# Exploring a minibinder's interface with TusB

The target is sulfurtransferase complex subunit TusB from Kushneria: MMADTIQLPAISSGATLHLLNRATHAHGTWEEMMRALGEQDPVLLIEDGVTSLIRPPKALMALGERLYVLEEDLQARGVTSLLFEIGAQRIDMQGFVLLTERCERIISWF

The starting design is a minibinder of 71 residues: SGGRVIFHMASEFPDFEELAALIEAEDDEAIARIVERYTRVPVRVLSAAVIVRGGRPWAVVTARRLPPGQQ

In silico complex, binder last:
Amino acid sequence: MMADTIQLPAISSGATLHLLNRATHAHGTWEEMMRALGEQDPVLLIEDGVTSLIRPPKALMALGERLYVLEEDLQARGVTSLLFEIGAQRIDMQGFVLLTERCERIISWF
Amino acid sequence: SGGRVIFHMASEFPDFEELAALIEAEDDEAIARIVERYTRVPVRVLSAAVIVRGGRPWAVVTARRLPPGQQ
Repeated sequence: MMADTIQLPAISSGATLHLLNRATHAHGTWEEMMRALGEQDPVLLIEDGVTSLIRPPKALMALGERLYVLEEDLQARGVTSLLFEIGAQRIDMQGFVLLTERCERIISWF
Repeated sequence: SGGRVIFHMASEFPDFEELAALIEAEDDEAIARIVERYTRVPVRVLSAAVIVRGGRPWAVVTARRLPPGQQ
């Protein structure tokens, strides 16, 4: 596992990190986040949001390298075997801290 | 009903001093207007504070998202 290898792509000044805590099919939260999402904004799936990768909407997949997922939450929910085909960047807690420091503006969506 | 957001802004961002001053003044309506710039939906502030994390200040706002048409 390369969990301590951090990919910090060039994140533009003014980008906002969006943390999605709910599955894309729950309570309209995904749709609200997408309306606020800027073109350069990364998205990190945490907690129940990682289950979005079981049946990911096309707009989630279109994020490409801007999509991150917290490995600890995948493991806690038993979702790890489906992810090698999706291209989302897996990060651990150290990567999470570094990503939040790089972005400097963060919105957690519940 | 609408869910919640937690909004963080690091002290290096241009709006930080304005937001921190509004938090000190407890001006929740003005805080909500700043947060709405980024959430693109109206919010009601539940709590706000300036904290230090990793050696630098952050403005942190917890808010409820409001559906269209709510006060």

All structures and binding effects described here are predicted by computation, and none has been measured in a laboratory.

The site centers on the target's strand from R105 to W109, flanked by loop residues E104 and F110. Target helices contribute T29, E32 and A36, as well as E101. The binder's first strand lies alongside the target's, with binder residues R4, I6, H8 and A10 making backbone hydrogen bonds to target residues F110, S108, I106 and E104, respectively. The binder's second helix, third strand and loops add contacts around this pairing.

Each trial makes one edit to the current lead, meaning the best design so far.

## The paired strands and their borders

If we introduce G54R, does predicted binding go down? Yes, it drops. The binder's G54 sits in a loop and has no consistent contact with the target, whereas arginine forms a salt bridge with the target's E101. Glycine allows backbone shapes that other residues adopt poorly, so losing it may cost more than the salt bridge returns. The starting design remains the current lead.

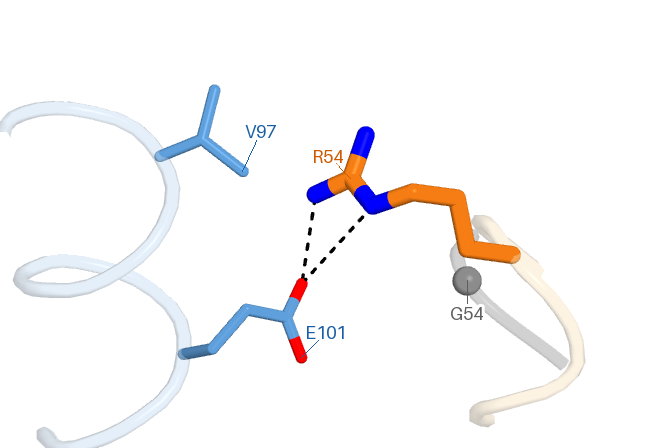
G54R beside the target's V97 and E101, with the old side chain in gray, the new one in orange and target residues in blue. In every panel, a dashed line is a polar contact in that particular model; the text counts only contacts that most of the models share.

If you tried H8E, what would you anticipate for binding? A large predicted improvement. In the binder's first strand, both histidine and glutamate make a backbone hydrogen bond to the target's I106 and pack against it. These contacts do not explain the gain, though the added negative charge may suit the surroundings. H8E is carried forward in the current lead.

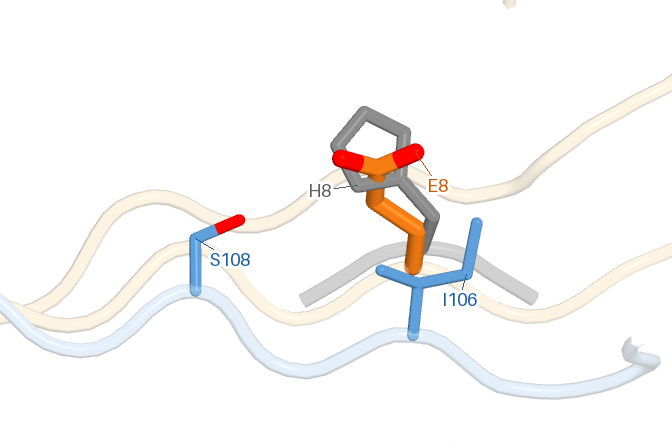
H8E with the target's I106 and S108.

Is the F7M variant a stronger binder than the current lead? No, it is predicted to be weaker. Methionine touches the target's R105 and I107, as phenylalanine does, but the binder's E8 stops packing on the target's I106 and its W58 loses the target's E104. A flexible methionine may support the first strand less well than a residue with a more defined shape. F7 stays.

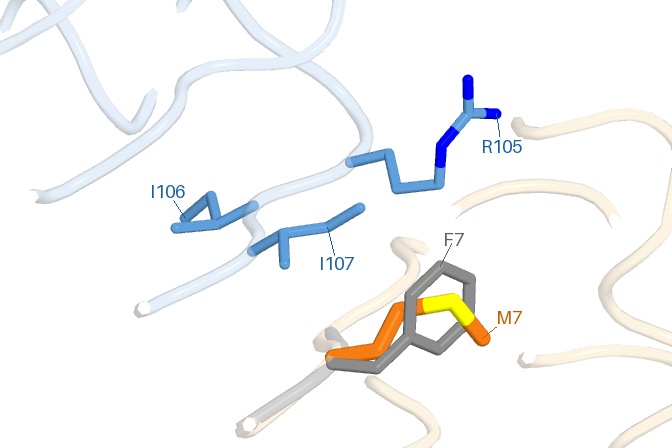
F7M with the target's R105, I106 and I107.

Does E8R lower the computed binding? Yes, it drops sharply. Arginine keeps the backbone bond to the target's I106 and adds a hydrogen bond to its S108, but no longer packs on I106. The reversed charge is a plausible cause, possibly together with the lost packing. The current lead keeps E8.

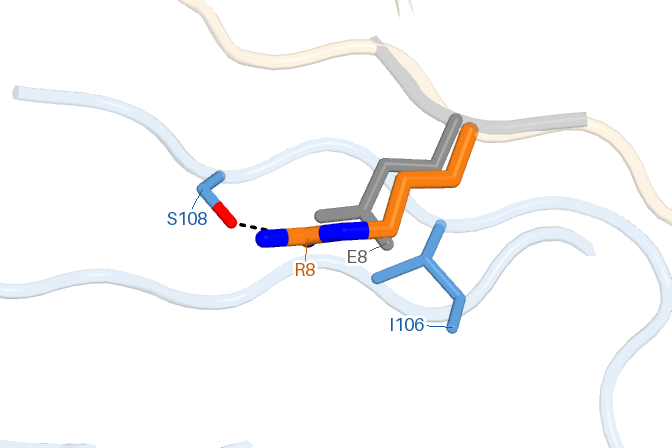
E8R with the target's I106 and S108.

What would you expect from R53K? Essentially no change in predicted binding. This position in the binder's second strand only grazes the target's I106, whether it holds arginine or lysine. The edit preserves the positive charge and has little contact to disturb. R53 stays.

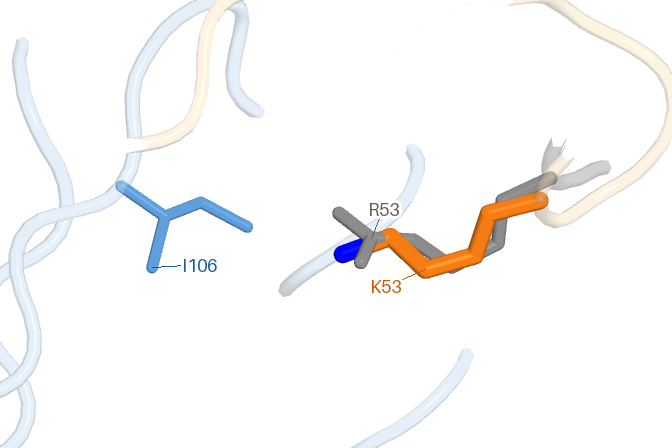
R53K near the target's I106.

## The two ends of the site

Does R65F make a stronger binder than the current lead? No, the prediction is far weaker. From the binder's third strand, R65 forms a salt bridge with the target's E32, hydrogen bonds to its T29 and F110 backbone, and packs on its E32 and W109. Phenylalanine rests against the target's T29, E32 and W109 but can make none of those polar bonds, which probably accounts for the loss. The binder's T39 also loses contact with the target's I107. R65 is retained.

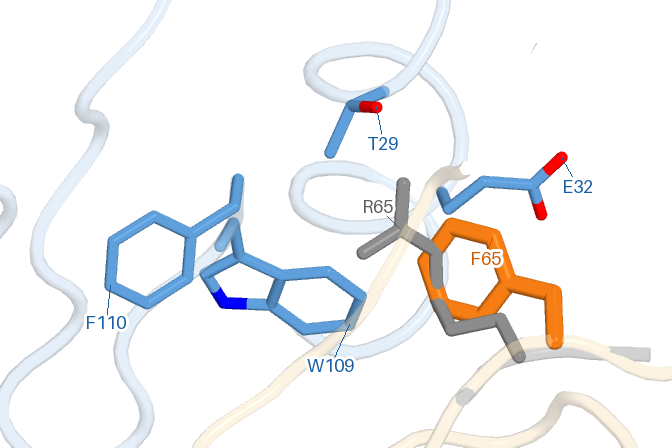
R65F among the target's T29, E32, W109 and F110.

If we introduce F13H, does predicted binding fall? No, it goes up. In the current lead, this binder loop residue packs only on the target's R105. Histidine keeps that contact, adds a hydrogen bond to R105 and also packs on the target's E104, although the binder's W58 loses its own contact with E104. A ring with polar nitrogens seems better suited to these charged neighbors. The current lead becomes H8E/F13H.

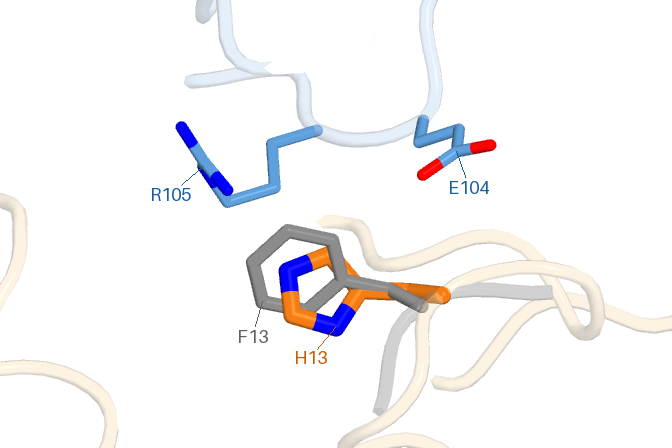
F13H with the target's E104 and R105.

If you tried R4L, how would you expect binding to respond? The prediction is essentially unchanged. At this end of the binder's first strand, arginine and leucine both make a backbone hydrogen bond to the target's F110 and pack against it. Either side chain offers a hydrocarbon surface, so the charge appears dispensable. The current lead keeps R4.

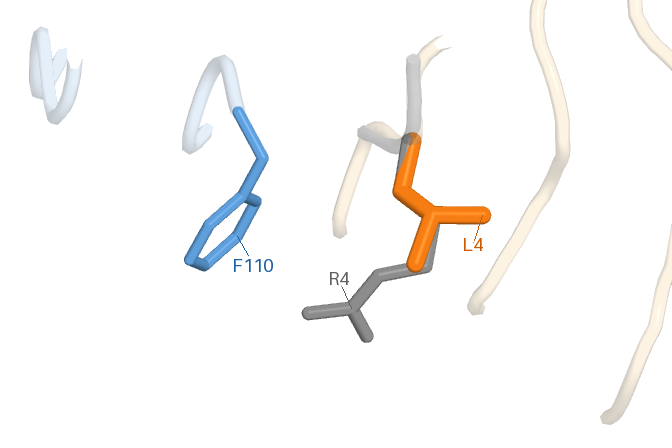
R4L beside the target's F110.

## The strand pairing and the target's helices

Is the E8D variant stronger than the current lead? No, its predicted binding is equivalent. Aspartate preserves both the backbone bond and the packing with the target's I106. Elsewhere, the binder's R56 loses a hydrogen bond to the backbone of the target's C103, at no evident cost. A shorter acid serving equally well suggests that charge matters more than exact reach. E8 stays.

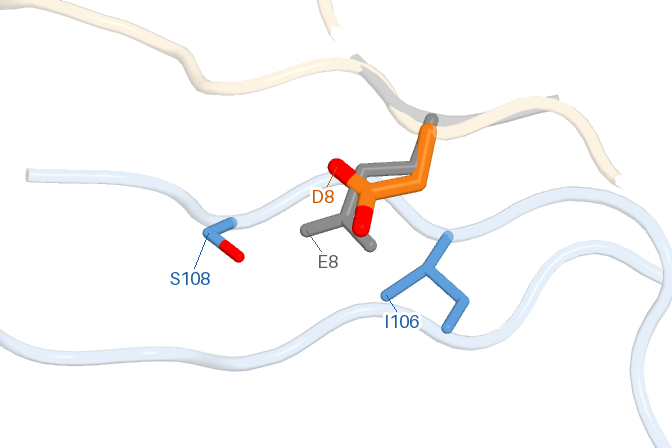
E8D with the target's I106 and S108.

Does R65Q bring the computed binding down? Yes, it drops. Glutamine packs only on the target's W109, giving up arginine's contacts with the target's T29, E32 and F110. The bond from the binder's R56 to the target's C103 backbone also disappears. Polarity alone seems insufficient here, since glutamine lacks the length and positive charge with which arginine links several partners. R65 remains.

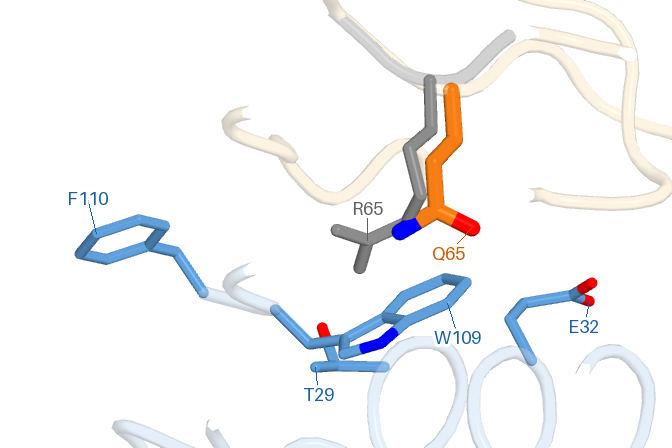
R65Q among the target's T29, E32, W109 and F110.

What outcome would you anticipate for R40N? Essentially no change in predicted binding. The binder's loop residue R40 packs on A36 in a target helix. Asparagine keeps this contact and adds a hydrogen bond to the backbone of the target's R35. Such a bond at the rim may simply replace one to water, leaving little net benefit. R40 stays.

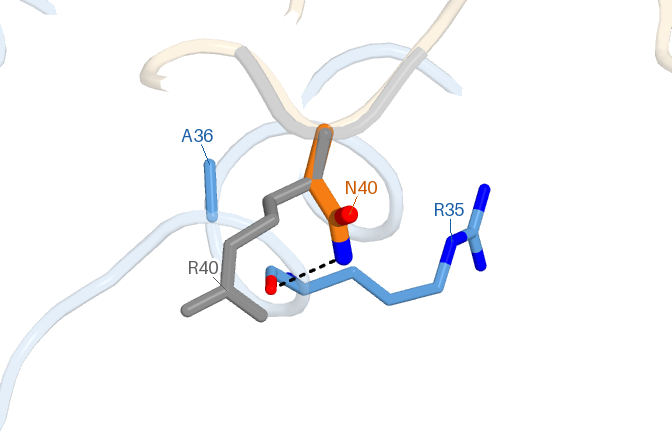
R40N beside the target's R35 and A36.

Would E8F bind more strongly than the current lead? No, it is predicted to be weaker. Phenylalanine retains the backbone bond to the target's I106 and still packs against it, so the contacts give no explanation. A hydrophobic ring might look like a natural partner for isoleucine, but the result again points to a preference for negative charge. E8 is kept.

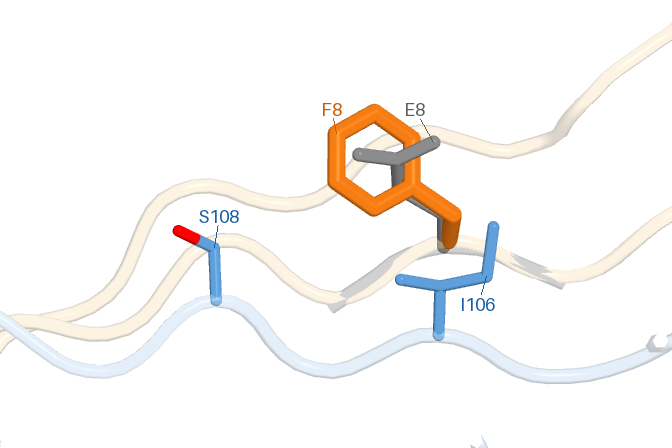
E8F with the target's I106 and S108.

## The binder's second helix

If we introduce T39Y, does predicted binding go down? Yes, by a large margin. The binder's T39 packs against the target's I107 and W109, two side chains on the same face of the target strand. Tyrosine keeps I107 but loses W109 and reaches the target's T16 instead. Its ring is probably too bulky for the space that threonine fills. The current lead keeps T39.

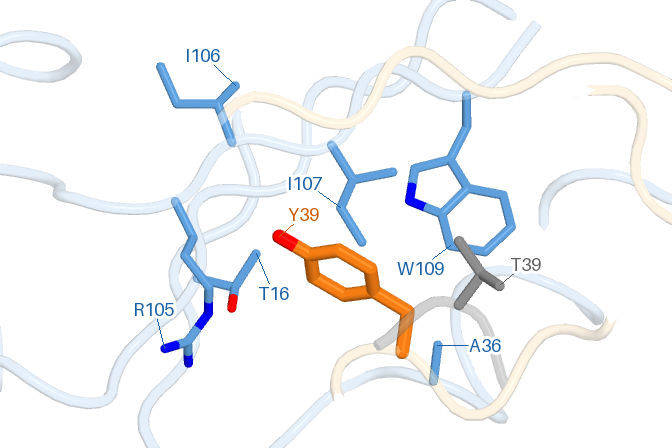
T39Y among the target's T16, A36, R105, I106, I107 and W109.

If you tried Y38F next door, what would you expect? Predicted binding is essentially the same. Both rings pack on the target's R105, so the tyrosine hydroxyl appears to add little. The binder's T39 also loses contact with the target's W109, which suggests that this lost contact alone cannot explain the decline with T39Y. Y38 stays.

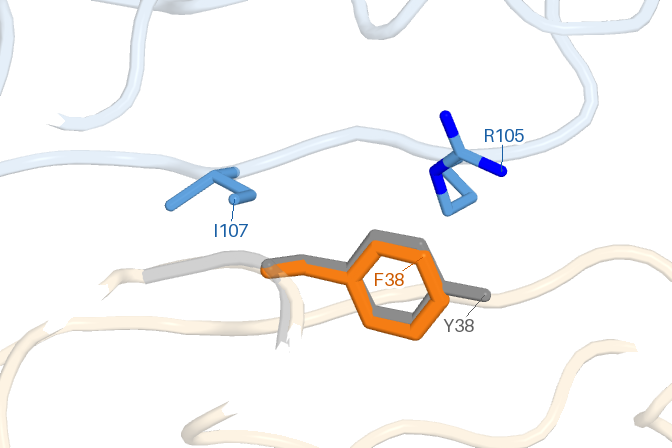
Y38F with the target's R105 and I107.

## Along the binder's first strand

Is the V5I variant a stronger binder than the current lead? No, the two are predicted to be equivalent. Valine packs on the target's I107 and W109, while isoleucine touches only W109. Both are hydrophobic and branched close to the backbone, a shape that suits strands, which may be why the exchange is tolerated. V5 is retained.

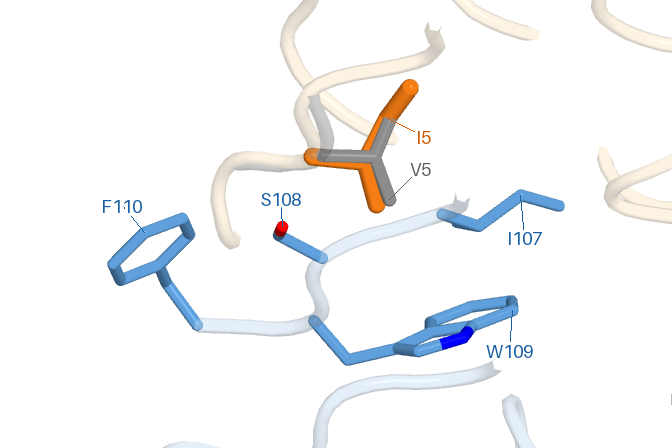
V5I with the target's I107, S108, W109 and F110.

Does E8K reduce the computed binding? Yes, it drops. Lysine keeps the backbone bond to the target's I106 but loses the packing, as arginine does. Histidine, phenylalanine and both basic residues all fall short of glutamate, and only aspartate matches it. Charge is the simplest common explanation, although neither acid shows a salt bridge to the target. E8 stays.

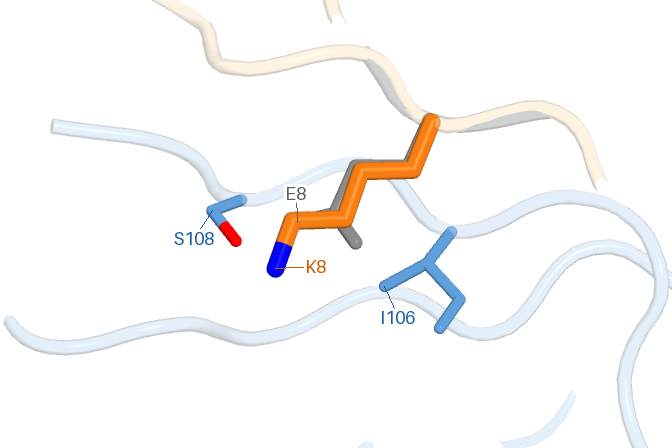
E8K with the target's I106 and S108.

What would you anticipate from F7V? Essentially no change in predicted binding. The smaller valine keeps contact with the target's I107 but loses its R105. Elsewhere in the binder, E12 gains packing on the target's E104, while E8 loses the target's I106 and T39 loses the target's W109. An aromatic ring thus seems optional, and valine's preference for strands may explain why it is tolerated where methionine is not. F7 stays.

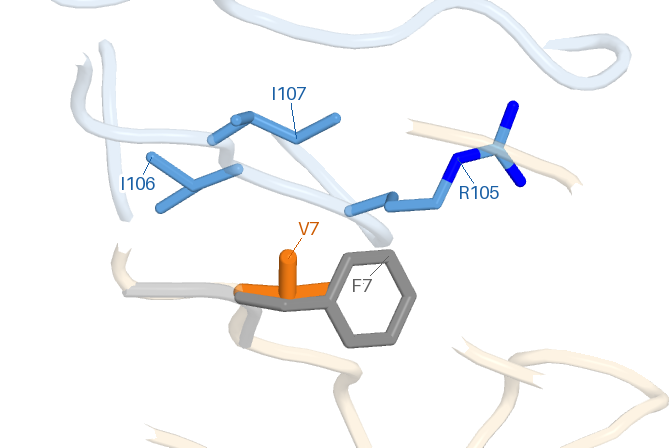
F7V with the target's R105, I106 and I107.

Is I6V stronger than the current lead? No, it is predicted to bind about equally. Valine preserves the backbone hydrogen bond to the target's S108 but no longer packs on its F110, and the binder's T39 loses the target's W109. The backbone pairing appears to matter more here than isoleucine's extra carbon. The current lead keeps I6.

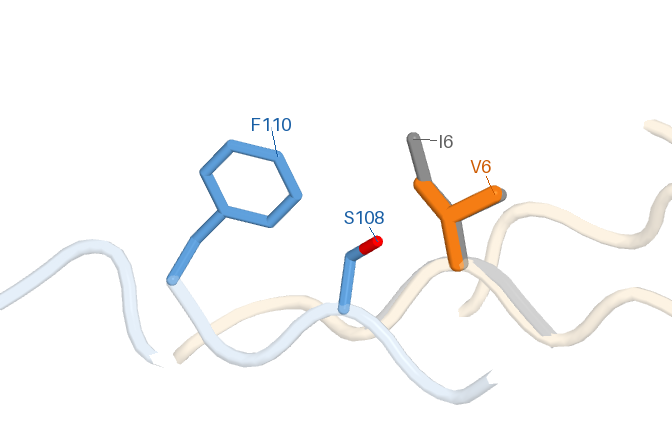
I6V with the target's S108 and F110.

## What TusB wants from a binder

The best design overall is H8E/F13H, whose interface is modelled with confidence and whose predicted binding is far better than that of the starting design: SGGRVIFEMASEHPDFEELAALIEAEDDEAIARIVERYTRVPVRVLSAAVIVRGGRPWAVVTARRLPPGQQ

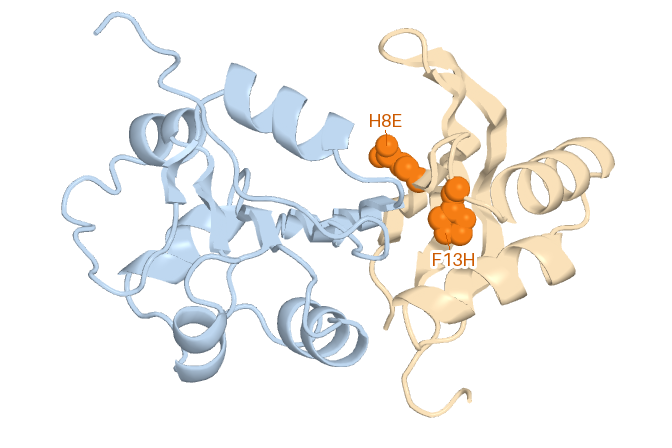
The whole final complex, with the target in pale blue, the binder in pale orange and the side chains changed by H8E/F13H as orange spheres.

The predictions favor a binder strand that pairs with the target from E104 to F110, through the backbones of binder positions 4, 6, 8 and 10. On that strand, they favor an acid, glutamate or aspartate, at position 8. Binder positions 5, 6 and 7 do well with hydrophobic residues suited to strands: valine or isoleucine at 5 and 6, and phenylalanine or valine at 7.

Around the pairing, they favor histidine at binder position 13, where it can hydrogen bond to the target's R105, and arginine at 65, where it links the target's T29, E32, W109 and F110. A compact threonine suits binder position 39 against the target's I107 and W109. Binder positions 4, 38, 40 and 53 each tolerate the one alternative tried.

The predictions argue against basic or aromatic residues at binder position 8, methionine at 7, tyrosine at 39, phenylalanine or glutamine at 65, and arginine in place of G54. They also caution against trusting a new polar contact on its own, since G54R, E8R and R40N each add one without improving computed binding.